User: The standout feature of this target site is a tryptophan in a loop, followed directly by a proline, a second tryptophan and a tyrosine. The target is the JAB1/MPN/MOV34 metalloenzyme domain-containing protein from Gemmatimonadota, and the binder is a nanobody.
Target: MIIDEEVLSGISRQLEAAYPEEACGGLLGRMVDESDVAVVEAVPLDNEREDERRRRYLIGPDAVLALERRAEKAELQVIGFYHSHPDAHALPSKSDREHAWPWYIYLIVQVQFGSATNTRAWRLTEDQEHFAPVAVDARESM
Starting nanobody: QVQLVETGGGLVQPGGSLRLSCTASGFSIADYLATWYRQAPGKQRELVAVISLTGTQKNYTDSVRGRFTISRDNTKNMVYLQMNSLKPEDTAVYYCNVHGSDSWGQGTQVTVSS

In silico complex, binder last:
């Protein structure tokens, strides 16, 4: 996964601002090759609701539909999603696996004591039983 | 009464084509990412293709890329799999699903003989 440092910094600021609560968003970009992607835009998603802690990873069809329409208008694709783990490792949880969609990349950001400290990317395996790591290549914008 | 019914399987020669249909009832398929899976005898069920809610994003397992095409018609509550250049290795029961559910239909048998 290729991502401009400015885009990644914007994600980190959003997730830090929501600390100690989880926050999330969508990733818009392009396929680079059959297994790699370039992130062009991060889109914050609203994460409010009945139980903020229990709904932190819920990516509903309305949110995905809105992202697909935004991506189409910008001539991009929805390539994945991001969310924070406040005071926890940037590892996918059981809930993350149960709500994950195949082929999307999931960017998890550890926010420890209000600071983004570790960023990891993951993709669900084809059998949907596990997450495999995805390399994050943060680049300076030109 | 949530139900997915697969149709369109059959016996076909290597290099032939089939079109599979998945009919949804009791819910709107437009709200879901839709998938095709297949299972050959004695093997694990494997992902074949996926299509996004609007149909603008599609992906395929490597062994079928360029030969199979997933599509959807949300107004008819249907998902399709066009299978071209079929090979004996494509012989399996094919299933459609949404959201990777554990609720599976009967599937439709595809047999590529020779």
């Amino acid at each position: 996964m290729i991502i401009d440092e400015e885009v990644l910094s914007g994600i980190s600021r959003q997730l830090e601002a929501a600390y100690p609560e989880e926050a999330c968003g969508g990733l818009l970009g392009r396929m680079v090759d059959e297994s790699d992607v370039a992130v062009v835009e991060a889109v914050p998603l609203d994460n409010e609701r009945e139980d903020e802690r229990r709904r932190r990873y819920l990516i509903g069809p309305d949110a995905v539909l809105a992202l697909e329409r935004r991506a189409e208008k910008a001539e991009l694709q929805v390539i994945g999603f991001y969310h924070s783990h406040p005071d926890a490792h940037a590892l996918p949880s059981k809930s993350d696996r149960e709500h994950a969609w195949p082929w999307y990349i999931y960017l998890i950001v550890q926010v420890q004591f209000g600071s983004a400290t570790n960023t990891r990317a993951w993709r669900l395996t084809e059998d949907q039983e596990h997450f495999a790591p995805v390399a994050v290549d943060a680049r300076e914008s030109m | 009464q949530v139900q997915l019914v697969e149709t369109g399987g059959g016996l076909v020669q290597p290099g032939g084509s089939l079109r599979l249909s998945c009919t949804a009832s009791g819910f709107s398929i437009a709200d879901y990412l839709a998938t095709w899976y297949r299972q050959a005898p004695g093997k694990q069920r494997e992902l074949v293709a996926v299509i996004s809610l609007t149909g603008t994003q599609k992906n395929y397992t490597d062994s079928v890329r360029g030969r199979f095409t997933i599509s959807r018609d949300n107004t008819k509550n249907m998902v399709y799999l066009q299978m071209n250049s079929l090979k004996p290795e494509d012989t399996a029961v094919y299933y459609c699903n949404v959201h990777g559910s554990d609720s599976w239909g009967q599937g439709t048998q595809v047999t590529v003989s020779s």
What faces that stretch?

Model: The stretch is Trp101, Pro102, Trp103 and Tyr104. In the starting model, the nanobody's Leu33 (CDR1) and His99 (CDR3) meet Trp101, while its Asn59 and Val50 (CDR2) and Leu47 (framework) meet Trp103. Nearby, CDR2 also reaches the target's Glu68, on a helix. Numbers simply count along each chain, not by an antibody scheme. Everything said here about binding, structures and outcomes alike, is computed; none of it is measured.

User: Take S52H, L53F and T54K in CDR2 with H99R in CDR3. True or false: this variant is predicted to bind more weakly than the working design, here the starting one.

Model: True; it is predicted to be weaker. In the working design, Ser52 and Thr54 hydrogen-bond to the target's Glu68, Leu53 sits against Pro61, Val64 and Trp101, and His99 touches Trp101. The variant gets no reliable placement, so its new contacts are unknown. All four replacements are larger, and crowding is a possible reason, but no single one can be blamed. None is kept.

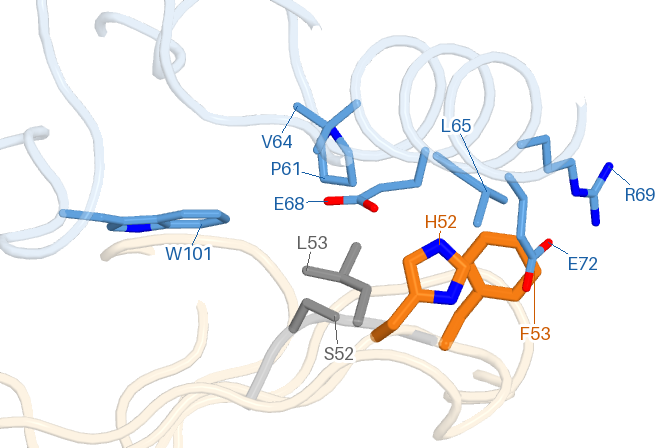
Substitutions L53F and S52H, old side chains gray and new ones orange, near the target's Pro61, Val64, Glu68 and Trp101 in blue. In every panel, a dashed line is a polar contact in that particular model; the description keeps to bonds found in a majority of the models.

User: Now S52K with Q57S, both in CDR2. Is predicted binding gained or reduced?

Model: Reduced, according to the prediction. Gln57 lies along the target's Gln77 and Val78 and hydrogen-bonds to the backbone of Val78; Ser52 bonds to Glu68. The variant's own contacts can't be read with any trust. Serine is shorter than glutamine, so lost reach at position 57 is a fair inference, though Lys52 may share the blame. The starting design stands.

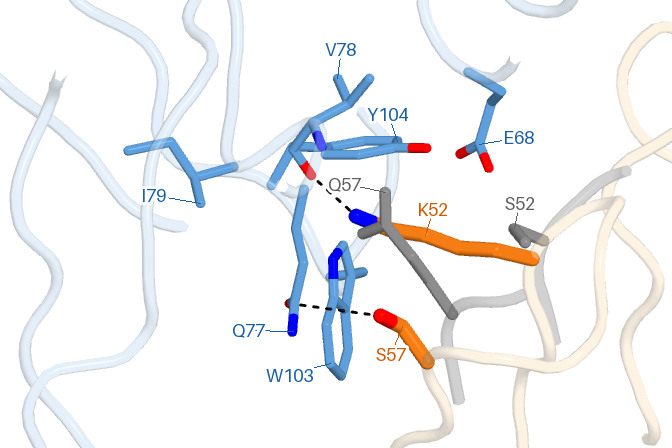
Substitutions S52K and Q57S beside the target's Glu68, Gln77, Val78 and Tyr104.

User: Keep S52K, but pair it with G100S in CDR3. Estimate whether this improves, impairs or maintains binding.

Model: It likely impairs binding. Gly100 has no steady contact with the target to lose, while Ser52 has its hydrogen bond to Glu68. A positive lysine might be expected to suit negative Glu68, so the contacts don't explain the drop, and the model is unsure where the variant sits. Neither substitution is carried forward.

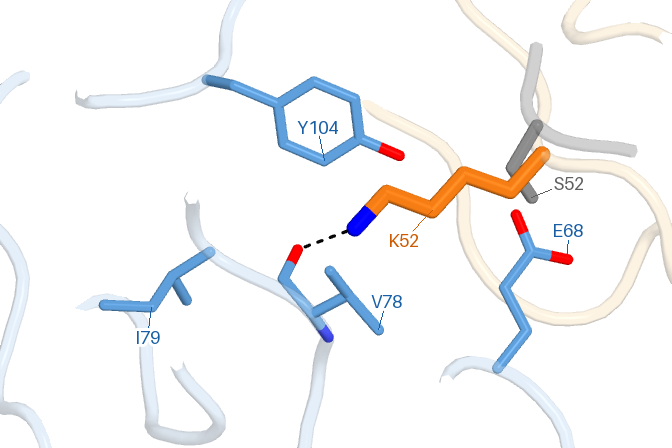
Substitution S52K near the target's Glu68, Val78 and Tyr104.

User: Next, D31E in CDR1 with Q57F in CDR2. Is predicted binding lower or higher?

Model: Higher. Glu31 keeps both the negative charge and the contact with the target's Pro61. Phe57 gives up Gln57's contacts with Gln77 and Val78 and rests on Tyr104 instead, while neighboring Thr56 gains a backbone hydrogen bond to Gln77. Aromatic contact with Tyr104 may repay what is lost, but the two substitutions are not separated. Both join the working design.

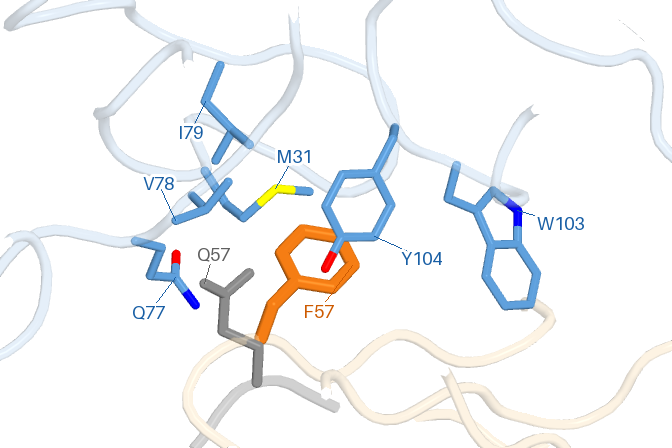
Substitution Q57F near the target's Gln77, Val78, Trp103 and Tyr104.

User: On that design, try A30G in CDR1 and L53P in CDR2. True or false: the variant is predicted to be a weaker binder.

Model: True, it is predicted to weaken. Leu53 touches the target's Val64, Leu65 and Trp101; Pro53 keeps Trp101 but otherwise meets Glu68. Glu31 also loses Pro61, although His99 gains a hydrogen bond to Trp101. Position 30 only grazes Leu65 either way. Less nonpolar contact along the helix is a plausible reason. Both changes are dropped.

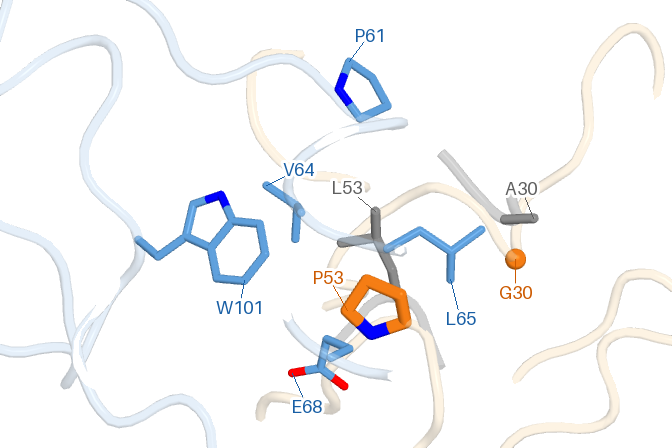
Substitutions L53P and A30G near the target's Pro61, Val64, Leu65, Glu68 and Trp101.

User: What about S52H alone? Is predicted binding gained or reduced?

Model: Reduced, and by a large margin. With only one substitution, the predicted loss belongs to it. Ser52 hydrogen-bonds to the target's Glu68, and no dependable position emerges for His52. The bulkier ring may not fit at this spot in the present design. Ser52 stays.

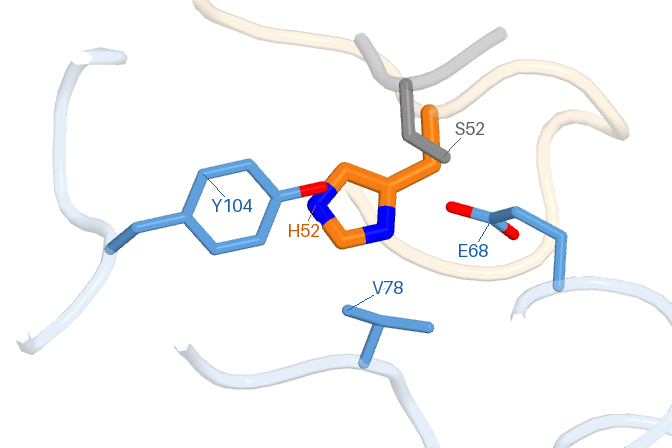
Substitution S52H near the target's Glu68, Val78 and Tyr104.

User: Then N59F, at the far end of CDR2. Does it likely improve, impair or maintain binding?

Model: It likely impairs binding, severely. Asn59 rests against the target's Trp103. Phenylalanine could in principle stack on a tryptophan, yet the prediction finds no trustworthy arrangement; its greater size is the likelier problem. Asn59 remains.

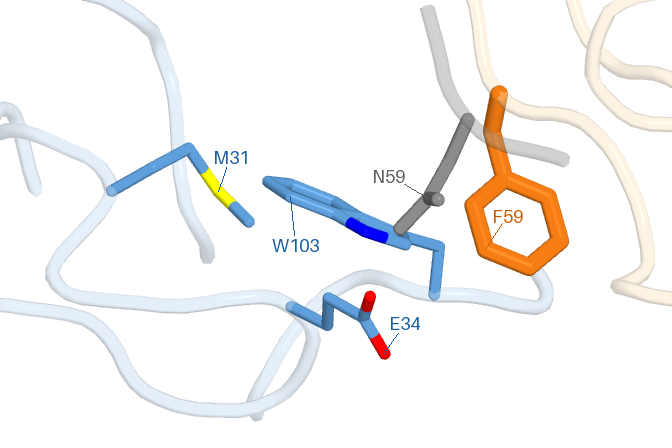
Substitution N59F near the target's Met31, Glu34 and Trp103.

User: In CDR1, L33F. Is predicted binding lower or higher than in the working design?

Model: Much lower. Leu33 packs against the target's Trp101, and the modelled contacts of Phe33 are too uncertain to use. Both side chains are nonpolar, so size or shape, rather than polarity, is the reasonable suspect. The working design keeps Leu33.

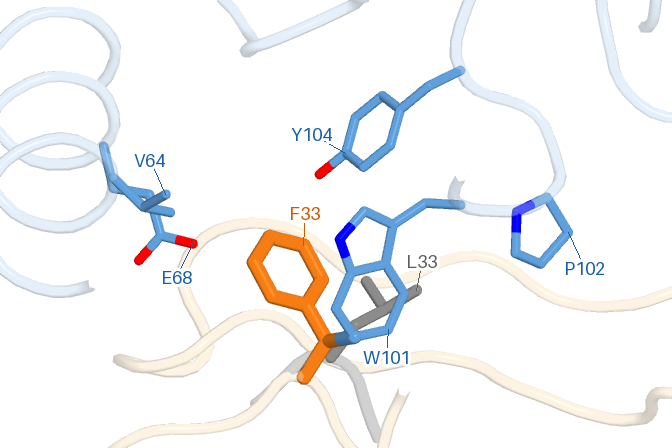
Substitution L33F near the target's Trp101, Pro102 and Tyr104.

User: T54S trims one side chain in CDR2. True or false: it is predicted to make the nanobody a weaker binder.

Model: False; it is predicted to become stronger. Ser54 keeps everything Thr54 does with the target's Glu68: a backbone hydrogen bond, a side-chain hydrogen bond and close packing. Serine retains the hydroxyl in a smaller side chain, but since the contacts match, they don't explain the gain. T54S is carried forward.

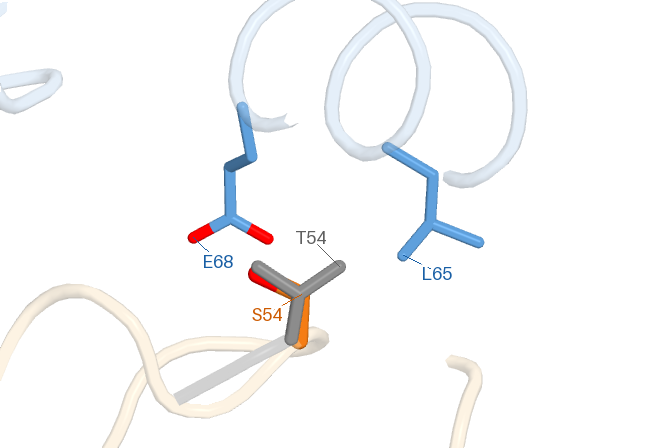
Substitution T54S near the target's Leu65 and Glu68.

User: Four CDR2 changes together: V50L, L53K, T56S and F57Y. Is predicted binding gained or reduced?

Model: Reduced, heavily. Val50 touches the target's Pro102 and Trp103; Leu53 touches Pro61, Val64, Leu65 and Trp101; Thr56 hydrogen-bonds to Glu68 and, through its backbone, to Gln77; Phe57 sits on Tyr104. What replaces these is unclear. Charged Lys53 suits a nonpolar patch poorly, so it is a suspect, but the other three can't be cleared. All are set aside.

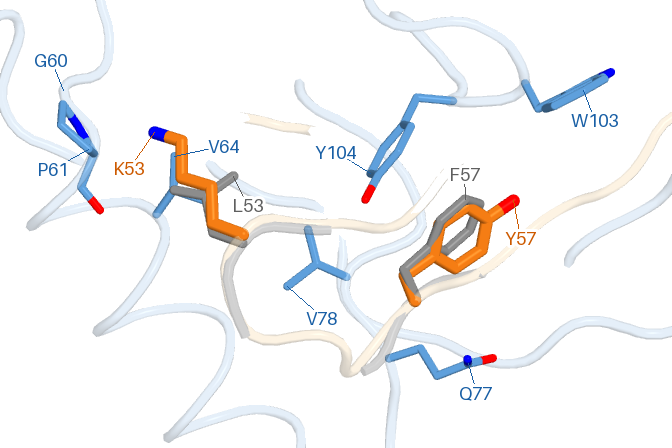
Substitutions F57Y and L53K, laid onto the earlier design's pose, near the target's Pro61, Val64, Gln77 and Tyr104.

User: H99G removes a side chain from CDR3. Estimate its effect: improved, impaired or maintained?

Model: Likely impaired, and strongly. His99 hydrogen-bonds to the backbone of the target's Ala100 and packs on Ala100, Trp101 and Pro102. Glycine has no side chain to supply any of that, which plausibly accounts for the loss in this setting. His99 stays in the working design.

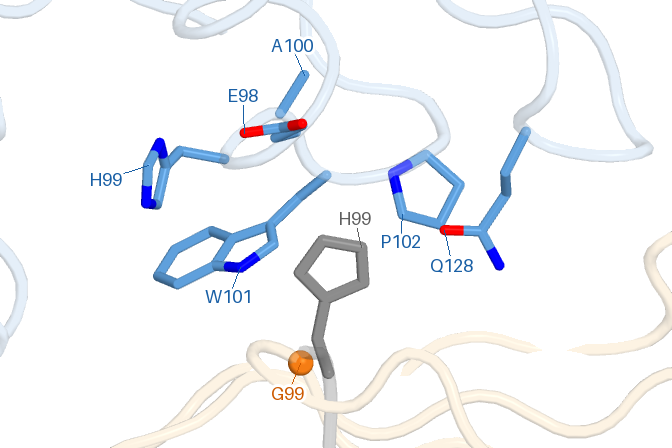
Substitution H99G near the target's Ala100, Trp101, Pro102 and Gln128.

User: S54G with N59D, both in CDR2: is predicted binding lower or higher?

Model: Lower, by a wide margin. Ser54 bonds to and packs on the target's Glu68, and Asn59 packs on Trp103. Gly54 lacks the hydroxyl, and Asp59 brings a negative charge; either could hurt, and the pair can't be untangled. The variant's placement is also unclear. Neither change is kept.

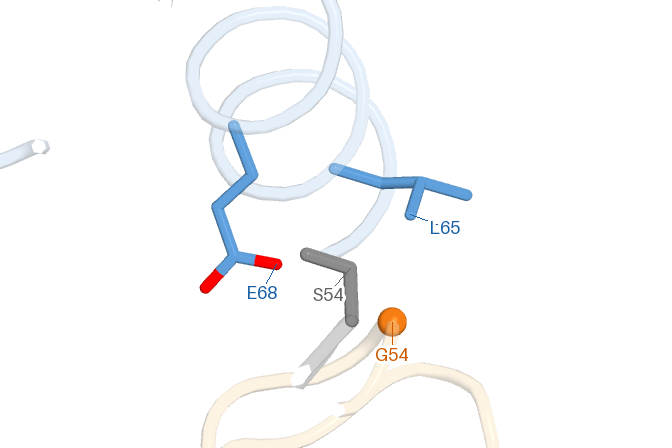
Substitution S54G near the target's Leu65 and Glu68.

User: Now A34L in CDR1, S52H and F57Q in CDR2, and H99G in CDR3. True or false: together they are predicted to weaken binding.

Model: False; the variant is predicted to be a far stronger binder. The nanobody shifts on the target. His52 trades Ser52's bond to Glu68 for a hydrogen bond to Tyr104 and packing on Trp103 and Tyr104. Gln57 leaves Tyr104 and regains hydrogen bonds to Gln77 and the backbone of Val78. Gly99 only grazes the loop, but Tyr32 now meets Trp101, and Leu33 adds Pro102 and Tyr104. Thr56 loses its bonds to Glu68 and Gln77, and Leu34 has no steady target contact. S52H and H99G each fail alone in the earlier design, so their value appears to depend on this combination; a small residue at 99 may make room for the shift. All four are carried forward.

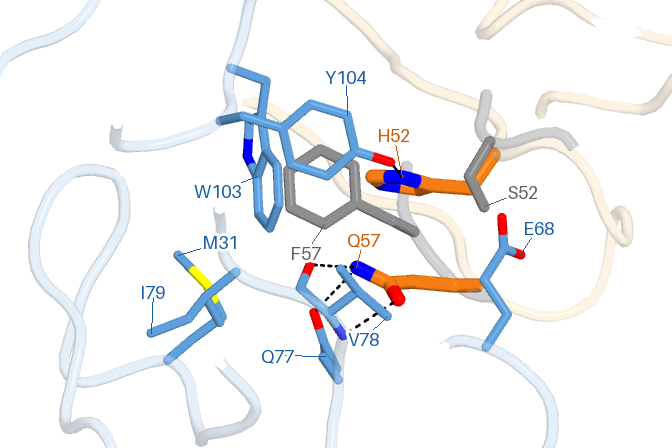
Substitutions F57Q and S52H near the target's Glu68, Gln77, Val78, Trp103 and Tyr104.

User: On this new working design, L33E in CDR1 with G55D in CDR2. Is predicted binding gained or reduced?

Model: Reduced, by a large amount. Leu33 packs on the target's Trp101, Pro102 and Tyr104, and Gly55 lies just within reach of Glu68. Glu33 puts charge on a largely nonpolar surface, and Asp55 puts negative near negative. Either is a plausible cause, but the model offers no firm contacts to decide between them. Both are rejected.

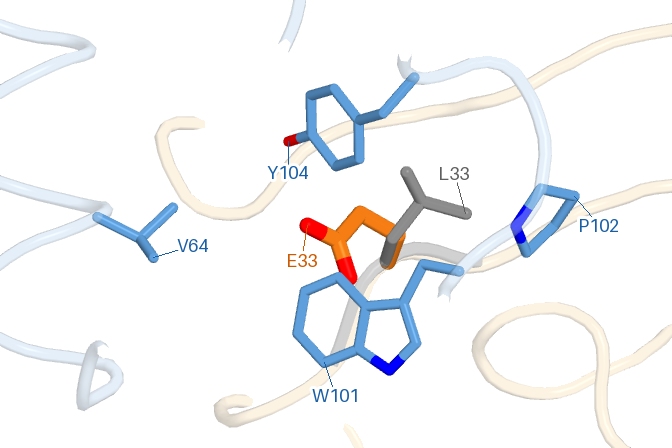
Substitution L33E, laid onto the earlier design's pose, near the target's Trp101, Pro102 and Tyr104.

User: Try E31D, H52S, T56S and G99H. Does this likely improve, impair or maintain binding?

Model: It likely impairs binding, badly. Asp31 still touches the target's Pro61. Ser52 regains Glu68 but gives up Trp103 and Tyr104. Ser56 keeps Glu72 and adds a hydrogen bond to Glu68. His99 recovers its contacts with Ala100, Trp101 and Pro102 and bonds to Gln128. Meanwhile the nanobody shifts, Tyr32 loses Trp101, and Leu47 loses a backbone bond to Glu126. With contacts both won and lost, the tally doesn't explain so large a drop. The working design is unchanged.

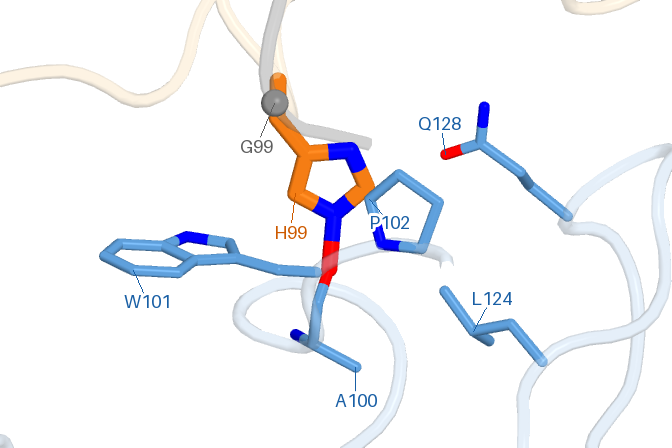
Substitution G99H near the target's Ala100, Trp101, Pro102 and Gln128.

User: Keep E31D, H52S and T56S, but use G99D. Is predicted binding lower or higher than in the working design?

Model: Much lower. At stake are Glu31's contact with the target's Pro61, His52's with Trp103 and Tyr104, and Thr56's with Glu72; Gly99 contributes little directly. No replacement contacts can be trusted. Asp99 adds a negative charge, but the same three companions also fail with His99, so it can't be singled out. Nothing is carried over.

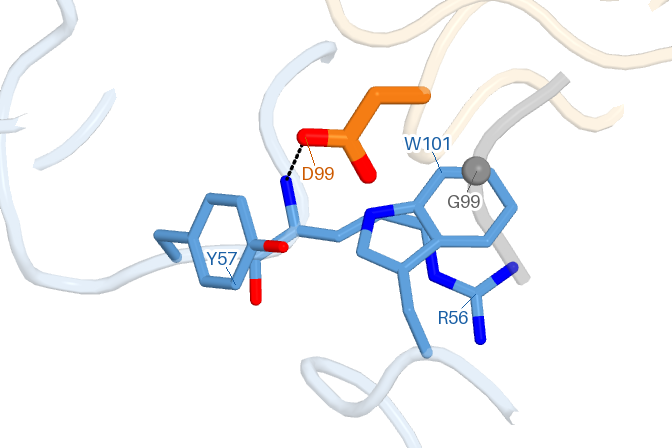
Substitution G99D near the target's Arg56, Tyr57 and Trp101.

User: And Y32L, H52N, N97D and G99Y, spread over all three CDRs? True or false: the variant is predicted to be a weaker binder.

Model: True; it is predicted to be far weaker. Leu32 loses Tyr32's contact with the target's Trp101. Asn52 packs on Glu68 instead of Trp103 and Tyr104, and Asp97 loses a slight touch on Gln128. Tyr99 does gain Ala100, Trp101 and Pro102, but the nanobody shifts, Leu33 loses Tyr104, and Glu31 ends up near the target's Asp62, another negative charge. Losing aromatic contacts at 32 and 52 may matter most, though the four aren't separated. All are dropped.

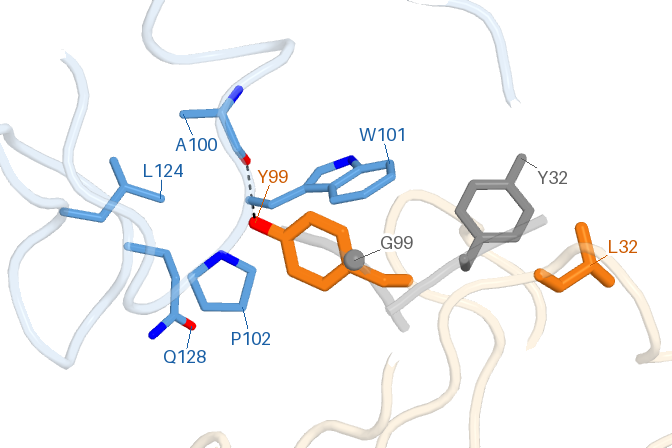
Substitutions G99Y and Y32L near the target's Ala100, Trp101, Pro102 and Gln128.

User: So which design comes out best overall?

Model: The one that gained A34L, S52H, F57Q and H99G on top of D31E and T54S. Position 57 is back to its original glutamine, so five residues differ from the start: Glu31, Leu34, His52, Ser54 and Gly99. It is predicted to bind far better than the starting nanobody.
Final design: QVQLVETGGGLVQPGGSLRLSCTASGFSIAEYLLTWYRQAPGKQRELVAVIHLSGTQKNYTDSVRGRFTISRDNTKNMVYLQMNSLKPEDTAVYYCNVGGSDSWGQGTQVTVSS

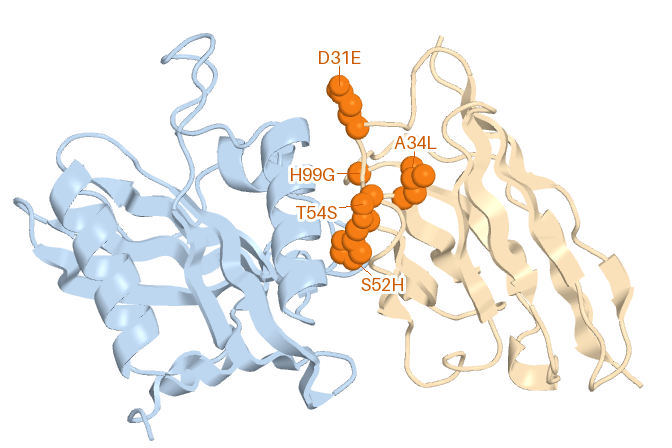
The whole final complex, target pale blue and nanobody pale orange, with the side chains that differ from the start as orange spheres.

User: What does this target want from a binder?

Model: The predictions favor nonpolar side chains against the Trp101 loop and the neighboring helix. Leucine serves best among those tried at 33 and 53: Phe33 fails alone, while Glu33 and the Phe, Pro and Lys versions of 53 fail in company. Tyr32 adds an aromatic contact to Trp101.

At Glu68, position 54 favors a small hydroxyl side chain, with serine ahead of threonine. At Trp103, Asn59 is best left alone; phenylalanine there is clearly disfavored, and aspartate is doubtful. Gln57 suits the polar edge at Gln77 and Val78, although Phe57 also appears in an earlier improvement.

Positions 52 and 99 should be considered together. His52 with Gly99 belongs to the best design, where His52 reaches Trp103 and Tyr104, yet each fails alone in the earlier one. Refilling 99 with His, Asp or Tyr fails too, always alongside other changes. So avoid bulk at 33 and 59, be wary of charge on the nonpolar patch, and don't assume that more contacts mean better predicted binding.